Biochemist: An arginine stands out from a loop at this site, with a proline beside it and a phenylalanine close by. The target is an NfeD-like C-terminal domain-containing protein from Clostridiaceae, and the binder is an antibody Fv.

The target sequence is: MPLKKFFKKLVLSMEETKDNGYVAAKPGLKDLTGKTGVAKTTLRPAGTAIIDGEPVDVVTLGEFLEAGTAIVVTSVEGMRVIVKEQ

The starting design is: VH: QVQLVESGGGVVRPGRSLRLSCAASGFTLGSYEMNWVRQAPGKGLEWVAYISPFIGVKYYRDSVKGRFTISRDDSKNTLYLQMNSLRTEDTAVYYCARDELIEITDYFYEPIMAVWGLGTTVTVSS VL: DIVMTQSPLSLSVTPGEPASISCRSSQSLLGSRGYNYLDWYLQKPGHSPQLLIYLASNRASGVPDRFSGSGSGTEYTLKISRVEAEDVGVYYCMQNLQYPLTFGQGTKLEIK

In silico complex, binder last:
């Protein structure tokens, strides 16, 4: 899997922040509002985007965005990094 | 060595509940997009539900929304489908399916349902 | 919901002869970047579905090259250049553009 490297990196980041009964988003996600990136996977509505060179799990507010679409982070709500087409 | 094995099917009367399990081995289930797909006896395939990696964004087909809940337990590497208020129309073999991220071009990826479990049978009859 | 319509629903083929299965969608599956979000599955008797073709024309890993997919927009075709006994089963197209994901009715392929 060509994306396997990014996927493995993301899994390891989550395991570093895990505790009992709790899986937390990677630290620093709240700083992502307004940043731009690209959909690494198709989002319908969830998937992965590359933002500042890092894979980030993202979700739209319901729209379908093809892989390769330019995106912008509109908000971070709890653990959700919400994006839209730029 | 990637494998999905469903369990928890059975025969129940309408209005009752069942919980289906899908045990994953060979991969970390919570890192993948997961689906439930069903097939009524002698009928075609019908997508039922989806859950995203990590935070678990969920989608359902309209006919099960409010009655079915997809979930996972990362400590058990197991996907679940809680089925409440069962109806005869829910009678089917239920498969769990894992999306594979397949590279399409220029390092972009498409999630495709490529890994399927063995299925578990649910019969809802009076 | 996107309605997927297959034809024929049943197909009897002499071994070694070609087979062709059509799939029509109620709306275009063509994305703005030129991808067609249409996948094909085979369900052999007594087995789980298996992926054959993704994005209209790409063979999944391990799928023989006698299988090919084509089409765009609302019309898609799966072809088997020379049908073999192991190809028996039900073929499904599925749109992978939007939820709910939806399948065609299936095409049962039999050897004659």
């Amino acid at each position: 899997m060509p994306l396997k490297k990014f996927f493995k990196k993301l899994v390891l980041s989550m395991e570093e922040t895990k505790d009992n009964g709790y899986v937390a988003a990677k630290p620093g996600l709240k700083d992502l509002t307004g940043k731009t990136g690209v959909a690494k996977t198709t989002l319908r509505p969830a998937g992965t985007a590359i933002i500042d060179g890092e894979p980030v799990d993202v979700v739209t507010l319901g729209e379908f965005l093809e892989a390769g679409t330019a995106i912008v982070v509109t908000s971070v709500e709890g653990m959700r990094v919400i994006v839209k087409e730029q | 060595q990637v494998q999905l094995v469903e369990s928890g099917g059975g025969v129940v009367r309408p209005g009752r509940s069942l919980r289906l399990s899908c045990a994953a081995s060979g991969f970390t289930l919570g890192s993948y997009e997961m689906n439930w797909v069903r097939q009524a006896p002698g009928k075609g395939l019908e997508w039922v539900a989806y859950i995203s990696p990590f935070i678990g964004v969920k989608y359902y087909r309209d006919s099960v929304k409010g009655r079915f809940t997809i979930s996972r337990d990362d400590s058990k590497n197991t996907l679940y489908l809680q089925m409440n208020s069962l109806r005869t129309e829910d009678t089917a073999v239920y498969y769990c399916a894992r999306d594979e991220l397949i590279e399409i071009t220029d390092y972009f990826y498409e999630p495709i349902m490529a890994v399927w479990g063995l299925g578990t049978t649910v019969t809802v009859s009076s | 919901d996107i309605v997927m319509t297959q034809s024929p629903l049943s197909l009897s083929v002499t071994p070694g002869e070609p087979a062709s299965i059509s799939c029509r969608s109620s709306q275009s599956l063509l994305g703005s970047r030129g991808y067609n979000y249409l996948d094909w599955y085979l369900q052999k008797p007594g087995h789980s579905p298996q992926l054959l073709i993704y994005l209209a024309s790409n063979r999944a890993s391990g799928v023989p090259d006698r299988f090919s997919g084509s089409g765009s927009g609302t019309e898609y075709t799966l072809k088997i250049s020379r049908v073999e006994a192991e190809d028996v089963g039900v073929y499904y197209c599925m749109q992978n553009l939007q939820y709910p994901l939806t399948f065609g009715q299936g095409t049962k392929l039999e050897i004659k």

How do they meet?

Structural biologist: Every structure and outcome here is computed, with no measurement behind it. Numbering is sequential along each chain; H: and L: mark the antibody's heavy and light chains, and target residues have no prefix. Your arginine, Arg44, forms a salt bridge with H:Glu110 in CDR-H3, a loop whose backbone also hydrogen-bonds to Lys40 and Thr42. CDR-H2 lies against Met14, Asp57 and Val59, while the light chain covers Phe64 and Glu66. Each mutant is built on and compared with the reference, the best design so far.

Biochemist: What happens with H:L101K and L:R33S?

Structural biologist: Predicted affinity falls, and the starting design stays the reference. There, H:Leu101 in CDR-H3 rests on Thr41, and L:Arg33 in CDR-L1 hydrogen-bonds to the backbone of Ala67 and Gly68. The mutant has no reliable pose. Serine may be too short, or lysine's charge unwelcome at a packing position.

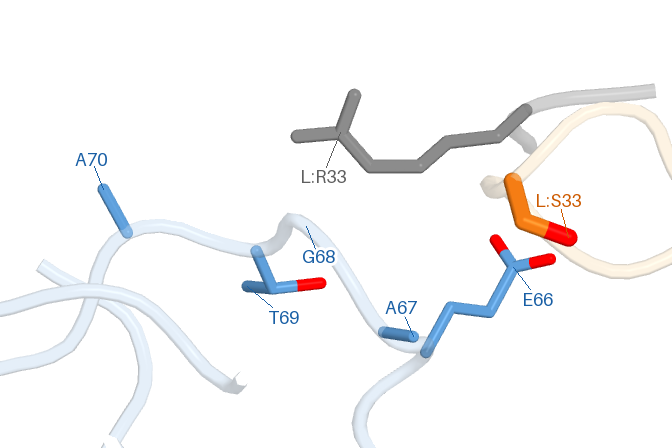
L:R33S, laid onto the earlier design's pose, is shown near Glu66, Ala67 and Gly68, with the old side chain gray, the new one orange and target residues blue. In every panel, a dashed line is a polar contact in that particular model; the description keeps to bonds found in a majority of the models.

Biochemist: And H:Y107G, L:R33K and L:L97I together?

Structural biologist: This mutant is predicted to bind far better and becomes the reference. H:Gly107 keeps the backbone bond to Lys40, L:Lys33 holds Glu66 but gives up the bonds to Ala67 and Gly68, and L:Ile97 in CDR-L3 still meets Phe64. The pose shifts, and H:Phe108 gains contact with Ala39. Glycine's flexibility might let CDR-H3 settle, but no substitution can take sole credit.

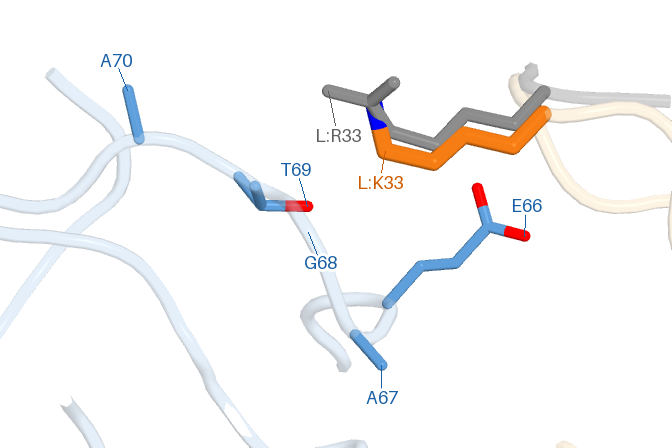
L:R33K is shown with Glu66, Ala67 and Gly68.

Biochemist: How about H:F54Y with L:Y37S?

Structural biologist: Predicted affinity falls sharply. In the reference, H:Phe54 in CDR-H2 lies among Val11, Met14, Lys18 and Asp57, while L:Tyr37 in CDR-L1 leans on Phe64 and hydrogen-bonds to Glu66. The mutant cannot be placed confidently. Losing the light-chain ring is a plausible cause, though the added hydroxyl on H:Tyr54 could contribute.

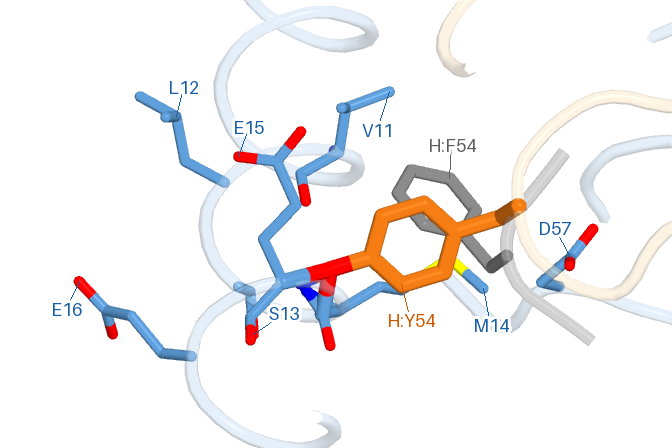
H:F54Y is shown with Val11, Met14 and Asp57.

Biochemist: What do H:F54W, L:N96D and L:I97L do?

Structural biologist: The mutant is predicted to bind worse. H:Trp54 trades phenylalanine's contacts for Phe7, and H:Val57 leaves Val59, so the larger ring may fit poorly. In CDR-L3, L:Leu97 still touches Phe64, and L:Asp96 forms a salt bridge with Arg44 where asparagine offers a hydrogen bond. That charge pairing does not rescue the combination.

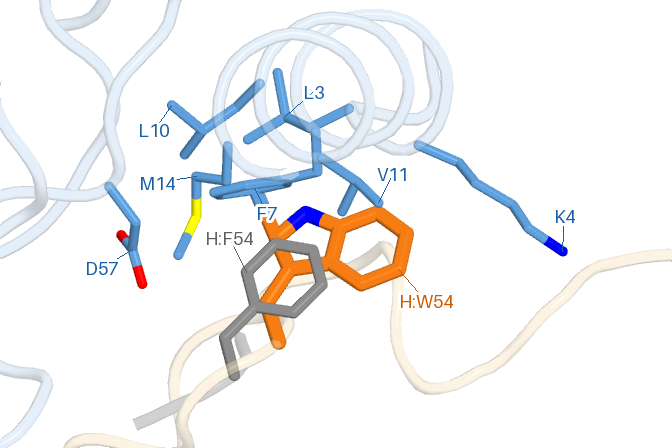
H:F54W appears with Phe7, Met14 and Asp57.

Biochemist: What about H:T28H and H:E110Y?

Structural biologist: They bring a large fall in predicted affinity. H:Thr28 in CDR-H1 normally touches Glu15, and H:Glu110 bonds to both Thr42 and Arg44. No dependable pose emerges. Tyrosine is bulkier than glutamate and lacks its charge, which could explain the loss, but the histidine cannot be cleared.

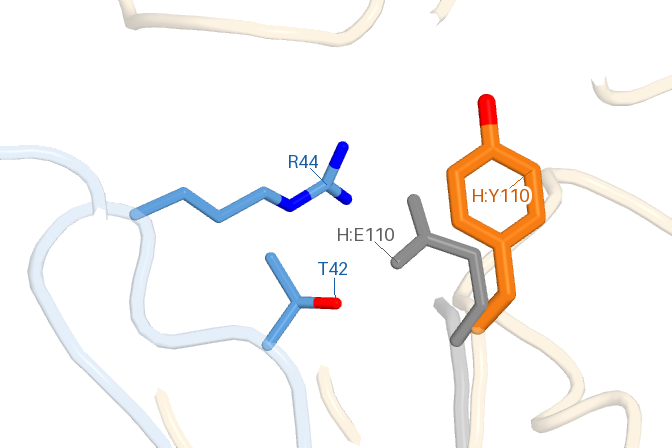
H:E110Y is shown with Thr42 and Arg44.

Biochemist: How does H:Y109T with L:N96Q fare?

Structural biologist: It is predicted to bind much worse. The reference's H:Tyr109 pairs its backbone with those of Lys40 and Thr42 and nestles against Leu3, Phe7 and Lys40, while L:Asn96 hydrogen-bonds to Arg44. The mutant's placement is uncertain, but threonine is unlikely to cover the same hydrophobic surface.

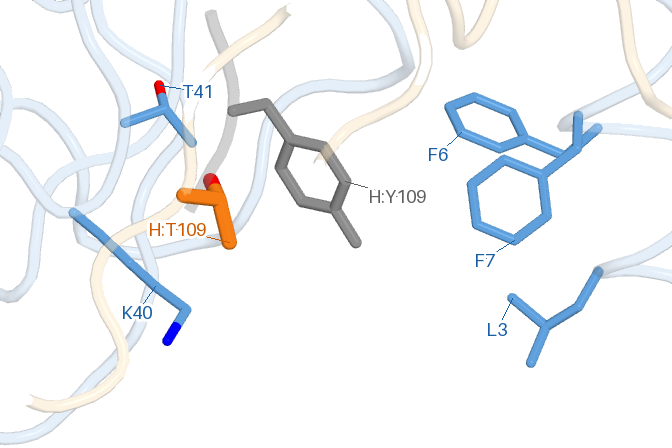
H:Y109T appears with Leu3, Phe7 and Lys40.

Biochemist: And L:N96Q paired with H:I104L?

Structural biologist: Predicted affinity is about unchanged, and the reference stands. H:Leu104 in CDR-H3 only grazes Ala67, as isoleucine does. L:Gln96 retains an amide and the hydrogen bonds to Arg44, adding some packing. Since glutamine is tolerated here, H:Y109T is the likelier cause of the previous loss.

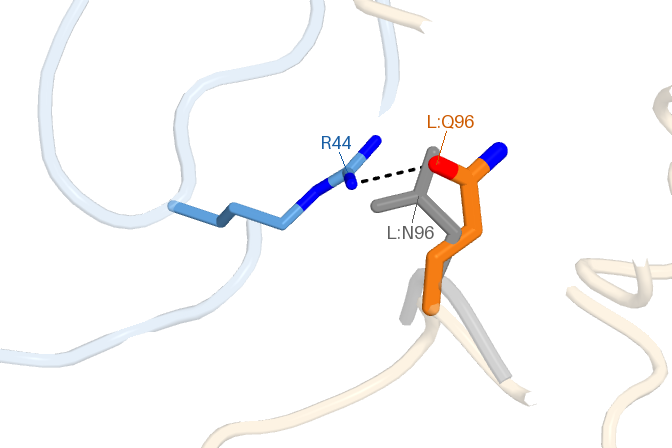
L:N96Q is shown with Arg44.

Biochemist: What comes of H:I55V, H:F108V and H:Y109G?

Structural biologist: Predicted affinity falls. H:Val55 in CDR-H2 keeps Met79 but exchanges Arg80 for Asp57. H:Val108 no longer reaches Val38, Ala39 or Gly68, and H:Gly109 retains only its backbone pairing with Lys40. H:Gly107 also loses its bond to Lys40. Smaller side chains probably leave CDR-H3 less well supported, although their effects cannot be separated.

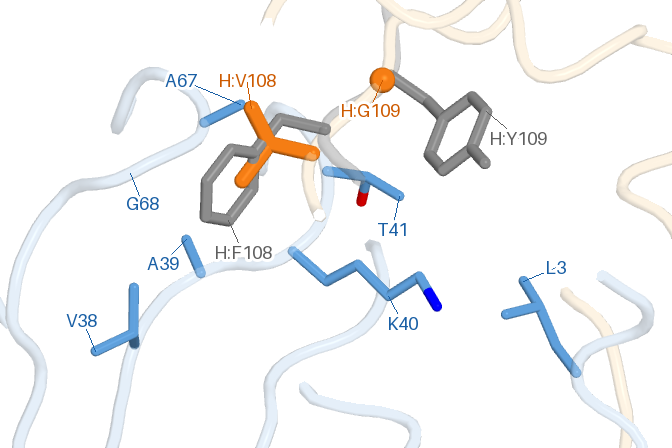
H:F108V and H:Y109G are shown with Leu3, Val38, Lys40 and Ala67.

Biochemist: How about H:Y59F and H:Y109A?

Structural biologist: That pair is predicted to bind far worse. H:Tyr59 in CDR-H2 sits against Pro45, and phenylalanine removes only its hydroxyl, whereas H:Ala109 loses the whole ring beside Leu3 and Phe7. I suspect the alanine, but there is no trustworthy pose, and the contacts do not explain why the glycine-containing mutant suffers less.

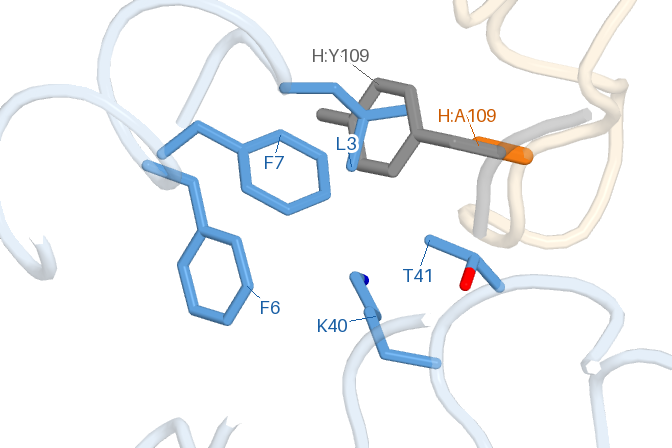
H:Y109A is shown with Leu3, Phe7 and Lys40.

Biochemist: What do H:S31D and H:F108Y give?

Structural biologist: Predicted binding stays roughly level, so neither is carried forward. H:Ser31 in CDR-H1 touches Val11 and hydrogen-bonds to Glu15; aspartate merely brushes Lys4 and Lys8. H:Tyr108 keeps all of phenylalanine's contacts. H:Phe54 parts from Asp57 and H:Tyr109 from Leu3, suggesting that some individual contacts are dispensable.

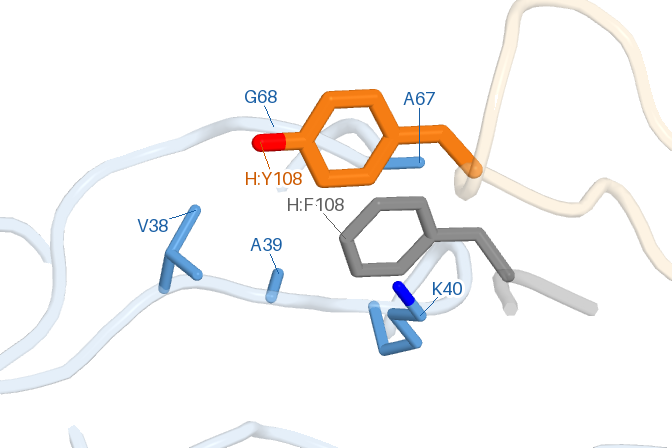
H:F108Y appears with Val38, Ala39, Lys40, Ala67 and Gly68.

Biochemist: And H:S31R, L:G31T and L:Y37N?

Structural biologist: Predicted affinity falls steeply. The mutant lacks a convincing pose, so its contacts are unknown. L:Gly31 in CDR-L1 only skims Glu66, but threonine could strain the loop, and H:Arg31 adds bulk near Val11. Still, both mutants that remove L:Tyr37 fare badly, which hints that its hold on Phe64 and Glu66 matters.

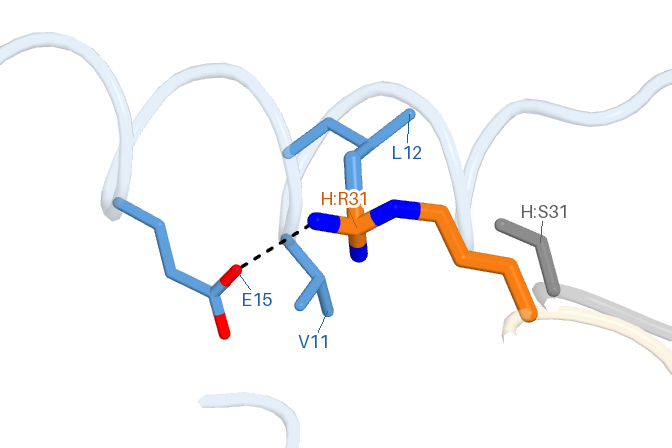
H:S31R is shown with Val11, Leu12 and Glu15.

Biochemist: What happens with H:F54L, L:K33R and L:I97L?

Structural biologist: This combination is predicted to bind worse. H:Leu54 gives up phenylalanine's packing and scarcely reaches Asp57, and H:Val57 loses Val59. L:Arg33 regains a bond to the Gly68 backbone, and L:Leu97 adds a backbone bond to Arg44. Weaker CDR-H2 packing may outweigh those gains, though L:I97L also features in the tryptophan mutant and could share the blame.

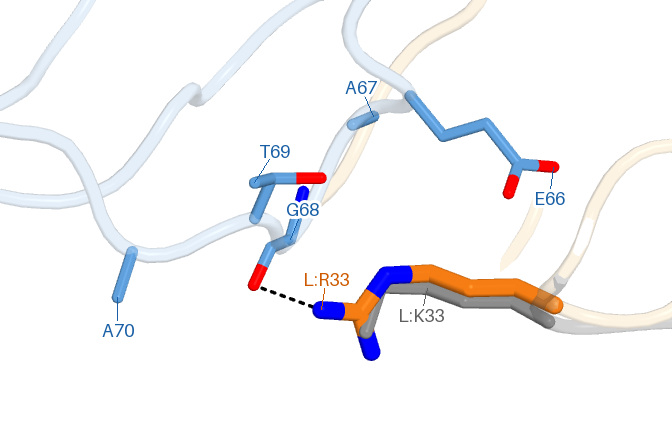
L:K33R appears with Glu66, Ala67 and Gly68.

Biochemist: What about H:F54R alone?

Structural biologist: Predicted affinity rises sharply, making this the new reference. H:Arg54 lets go of Val11 and Lys18, keeps packing against Met14 and Asp57, and adds a salt bridge to Asp57. The gain belongs to this substitution. Arginine probably suits the mixed surface because its aliphatic stem can lie against methionine while its charged tip pairs with aspartate, a pairing that phenylalanine, tyrosine, tryptophan and leucine cannot offer.

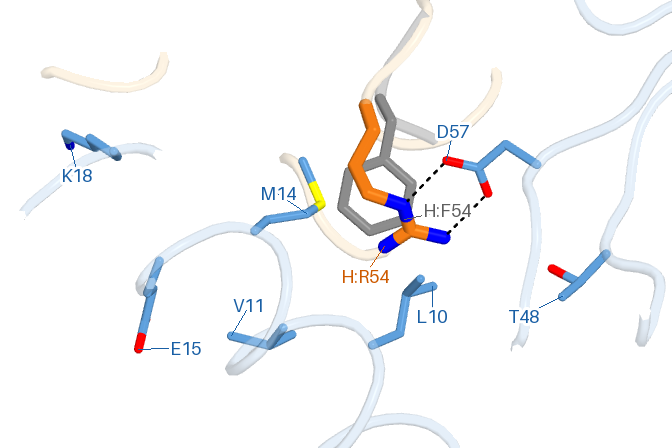
H:F54R is shown with Val11, Met14, Lys18 and Asp57.

Biochemist: And H:F108Y alone?

Structural biologist: It is predicted to bind about as well as the reference, which stays. Either ring contacts Val38, Ala39, Lys40, Ala67 and Gly68. The hydroxyl finds no hydrogen-bond partner on the target, so the ring appears to do the work.

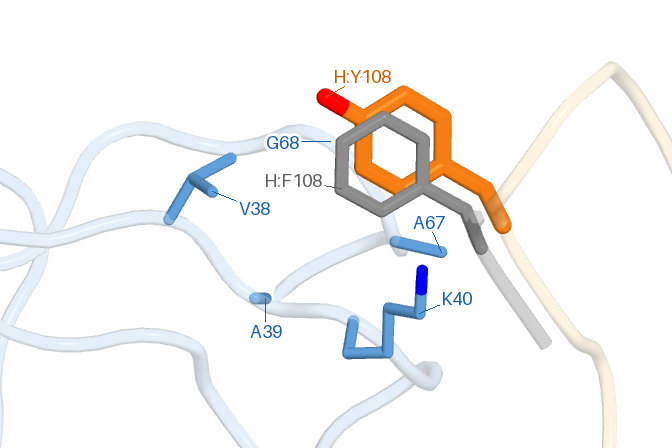
H:F108Y is shown with Val38, Lys40 and Ala67.

Biochemist: How do H:E103N, H:I104L and H:E110P fare?

Structural biologist: The fall in predicted affinity is large. H:Asn103, like the glutamate it replaces, makes no lasting contact, and H:Leu104 drifts from Ala67. H:Pro110 loses the bonds to Thr42 and Arg44. The pose shifts, stripping CDR-H3 of contacts with Leu3, Phe7 and Ala39. Proline is the likeliest cause, since it removes the carboxylate and constrains the backbone, but it is not tested alone.

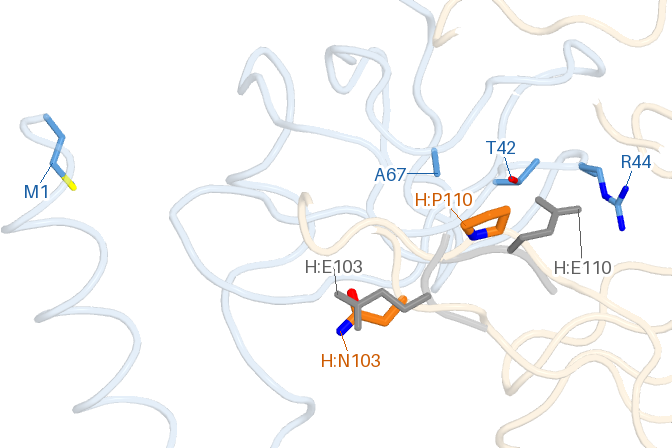
H:E110P and H:E103N appear with Thr42, Arg44 and Ala67.

Biochemist: What does H:F108Y do together with L:Y99L?

Structural biologist: The mutant is predicted to bind better and becomes the reference. H:Tyr108 keeps the same neighbours, while in CDR-L3 the contact of L:Tyr99 with Arg44 gives way to L:Leu99 against Pro45. Arg44 switches its salt bridge from H:Glu110 to H:Asp99 and loses its packing with H:Pro111. As H:F108Y alone is neutral, leucine probably drives the gain, perhaps by matching the nonpolar Pro45 and leaving Arg44 room to move.

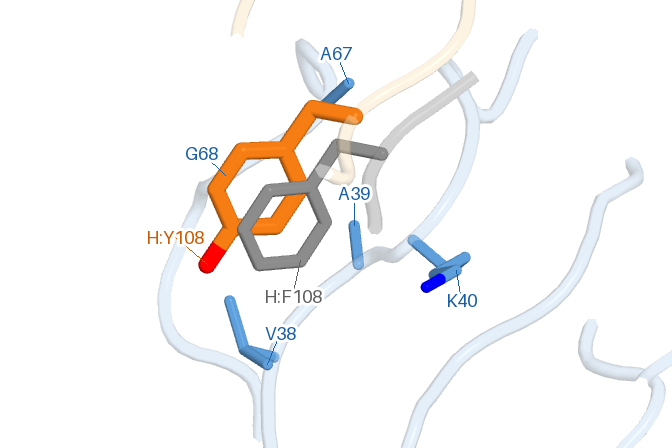
H:F108Y is shown with Ala39, Lys40 and Gly68.

Biochemist: Which design comes out best overall?

Structural biologist: That one, which is predicted to bind far better than the start and has a confidently modelled interface. It carries H:F54R, H:Y107G, H:F108Y, L:R33K, L:L97I and L:Y99L.

Its sequence is: VH: QVQLVESGGGVVRPGRSLRLSCAASGFTLGSYEMNWVRQAPGKGLEWVAYISPRIGVKYYRDSVKGRFTISRDDSKNTLYLQMNSLRTEDTAVYYCARDELIEITDGYYEPIMAVWGLGTTVTVSS VL: DIVMTQSPLSLSVTPGEPASISCRSSQSLLGSKGYNYLDWYLQKPGHSPQLLIYLASNRASGVPDRFSGSGSGTEYTLKISRVEAEDVGVYYCMQNIQLPLTFGQGTKLEIK

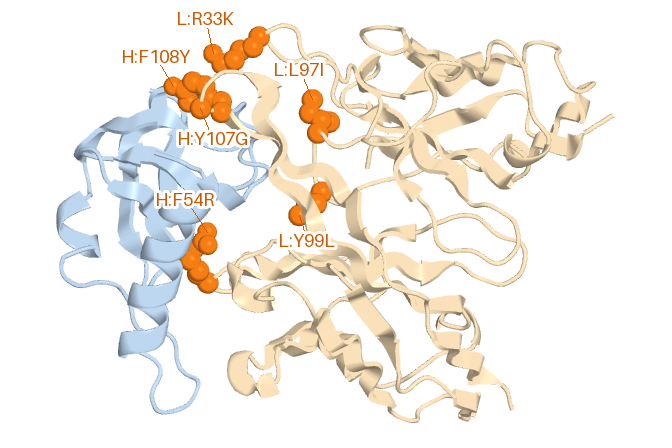
The whole final complex is shown with the target pale blue, the binder pale orange and the side chains that differ from the start as orange spheres.

Biochemist: So what does this target want from a binder?

Structural biologist: The predictions favor matched charges set among nonpolar contacts. The clearest case is H:Arg54, long and positive, against Met14 and Asp57. Around Arg44 they favor an acidic partner, here H:Asp99, with L:Asn96 adding a hydrogen bond, H:Glu110 holding Thr42 and the aliphatic L:Leu99 on Pro45.

They also favor a CDR-H3 backbone paired with Lys40 and Thr42, supported by H:Tyr109 and either H:Phe108 or H:Tyr108. L:Tyr37 supplies a ring for Phe64 and a hydroxyl for Glu66. H:Gly107, L:Lys33 and L:Ile97 are favored as a set.

The warnings come from combined substitutions, so they are less certain. The predictions argue against shrinking those aromatic side chains, replacing H:Glu110 with tyrosine or proline, or putting an uncharged hydrophobic residue where H:Arg54 meets Asp57.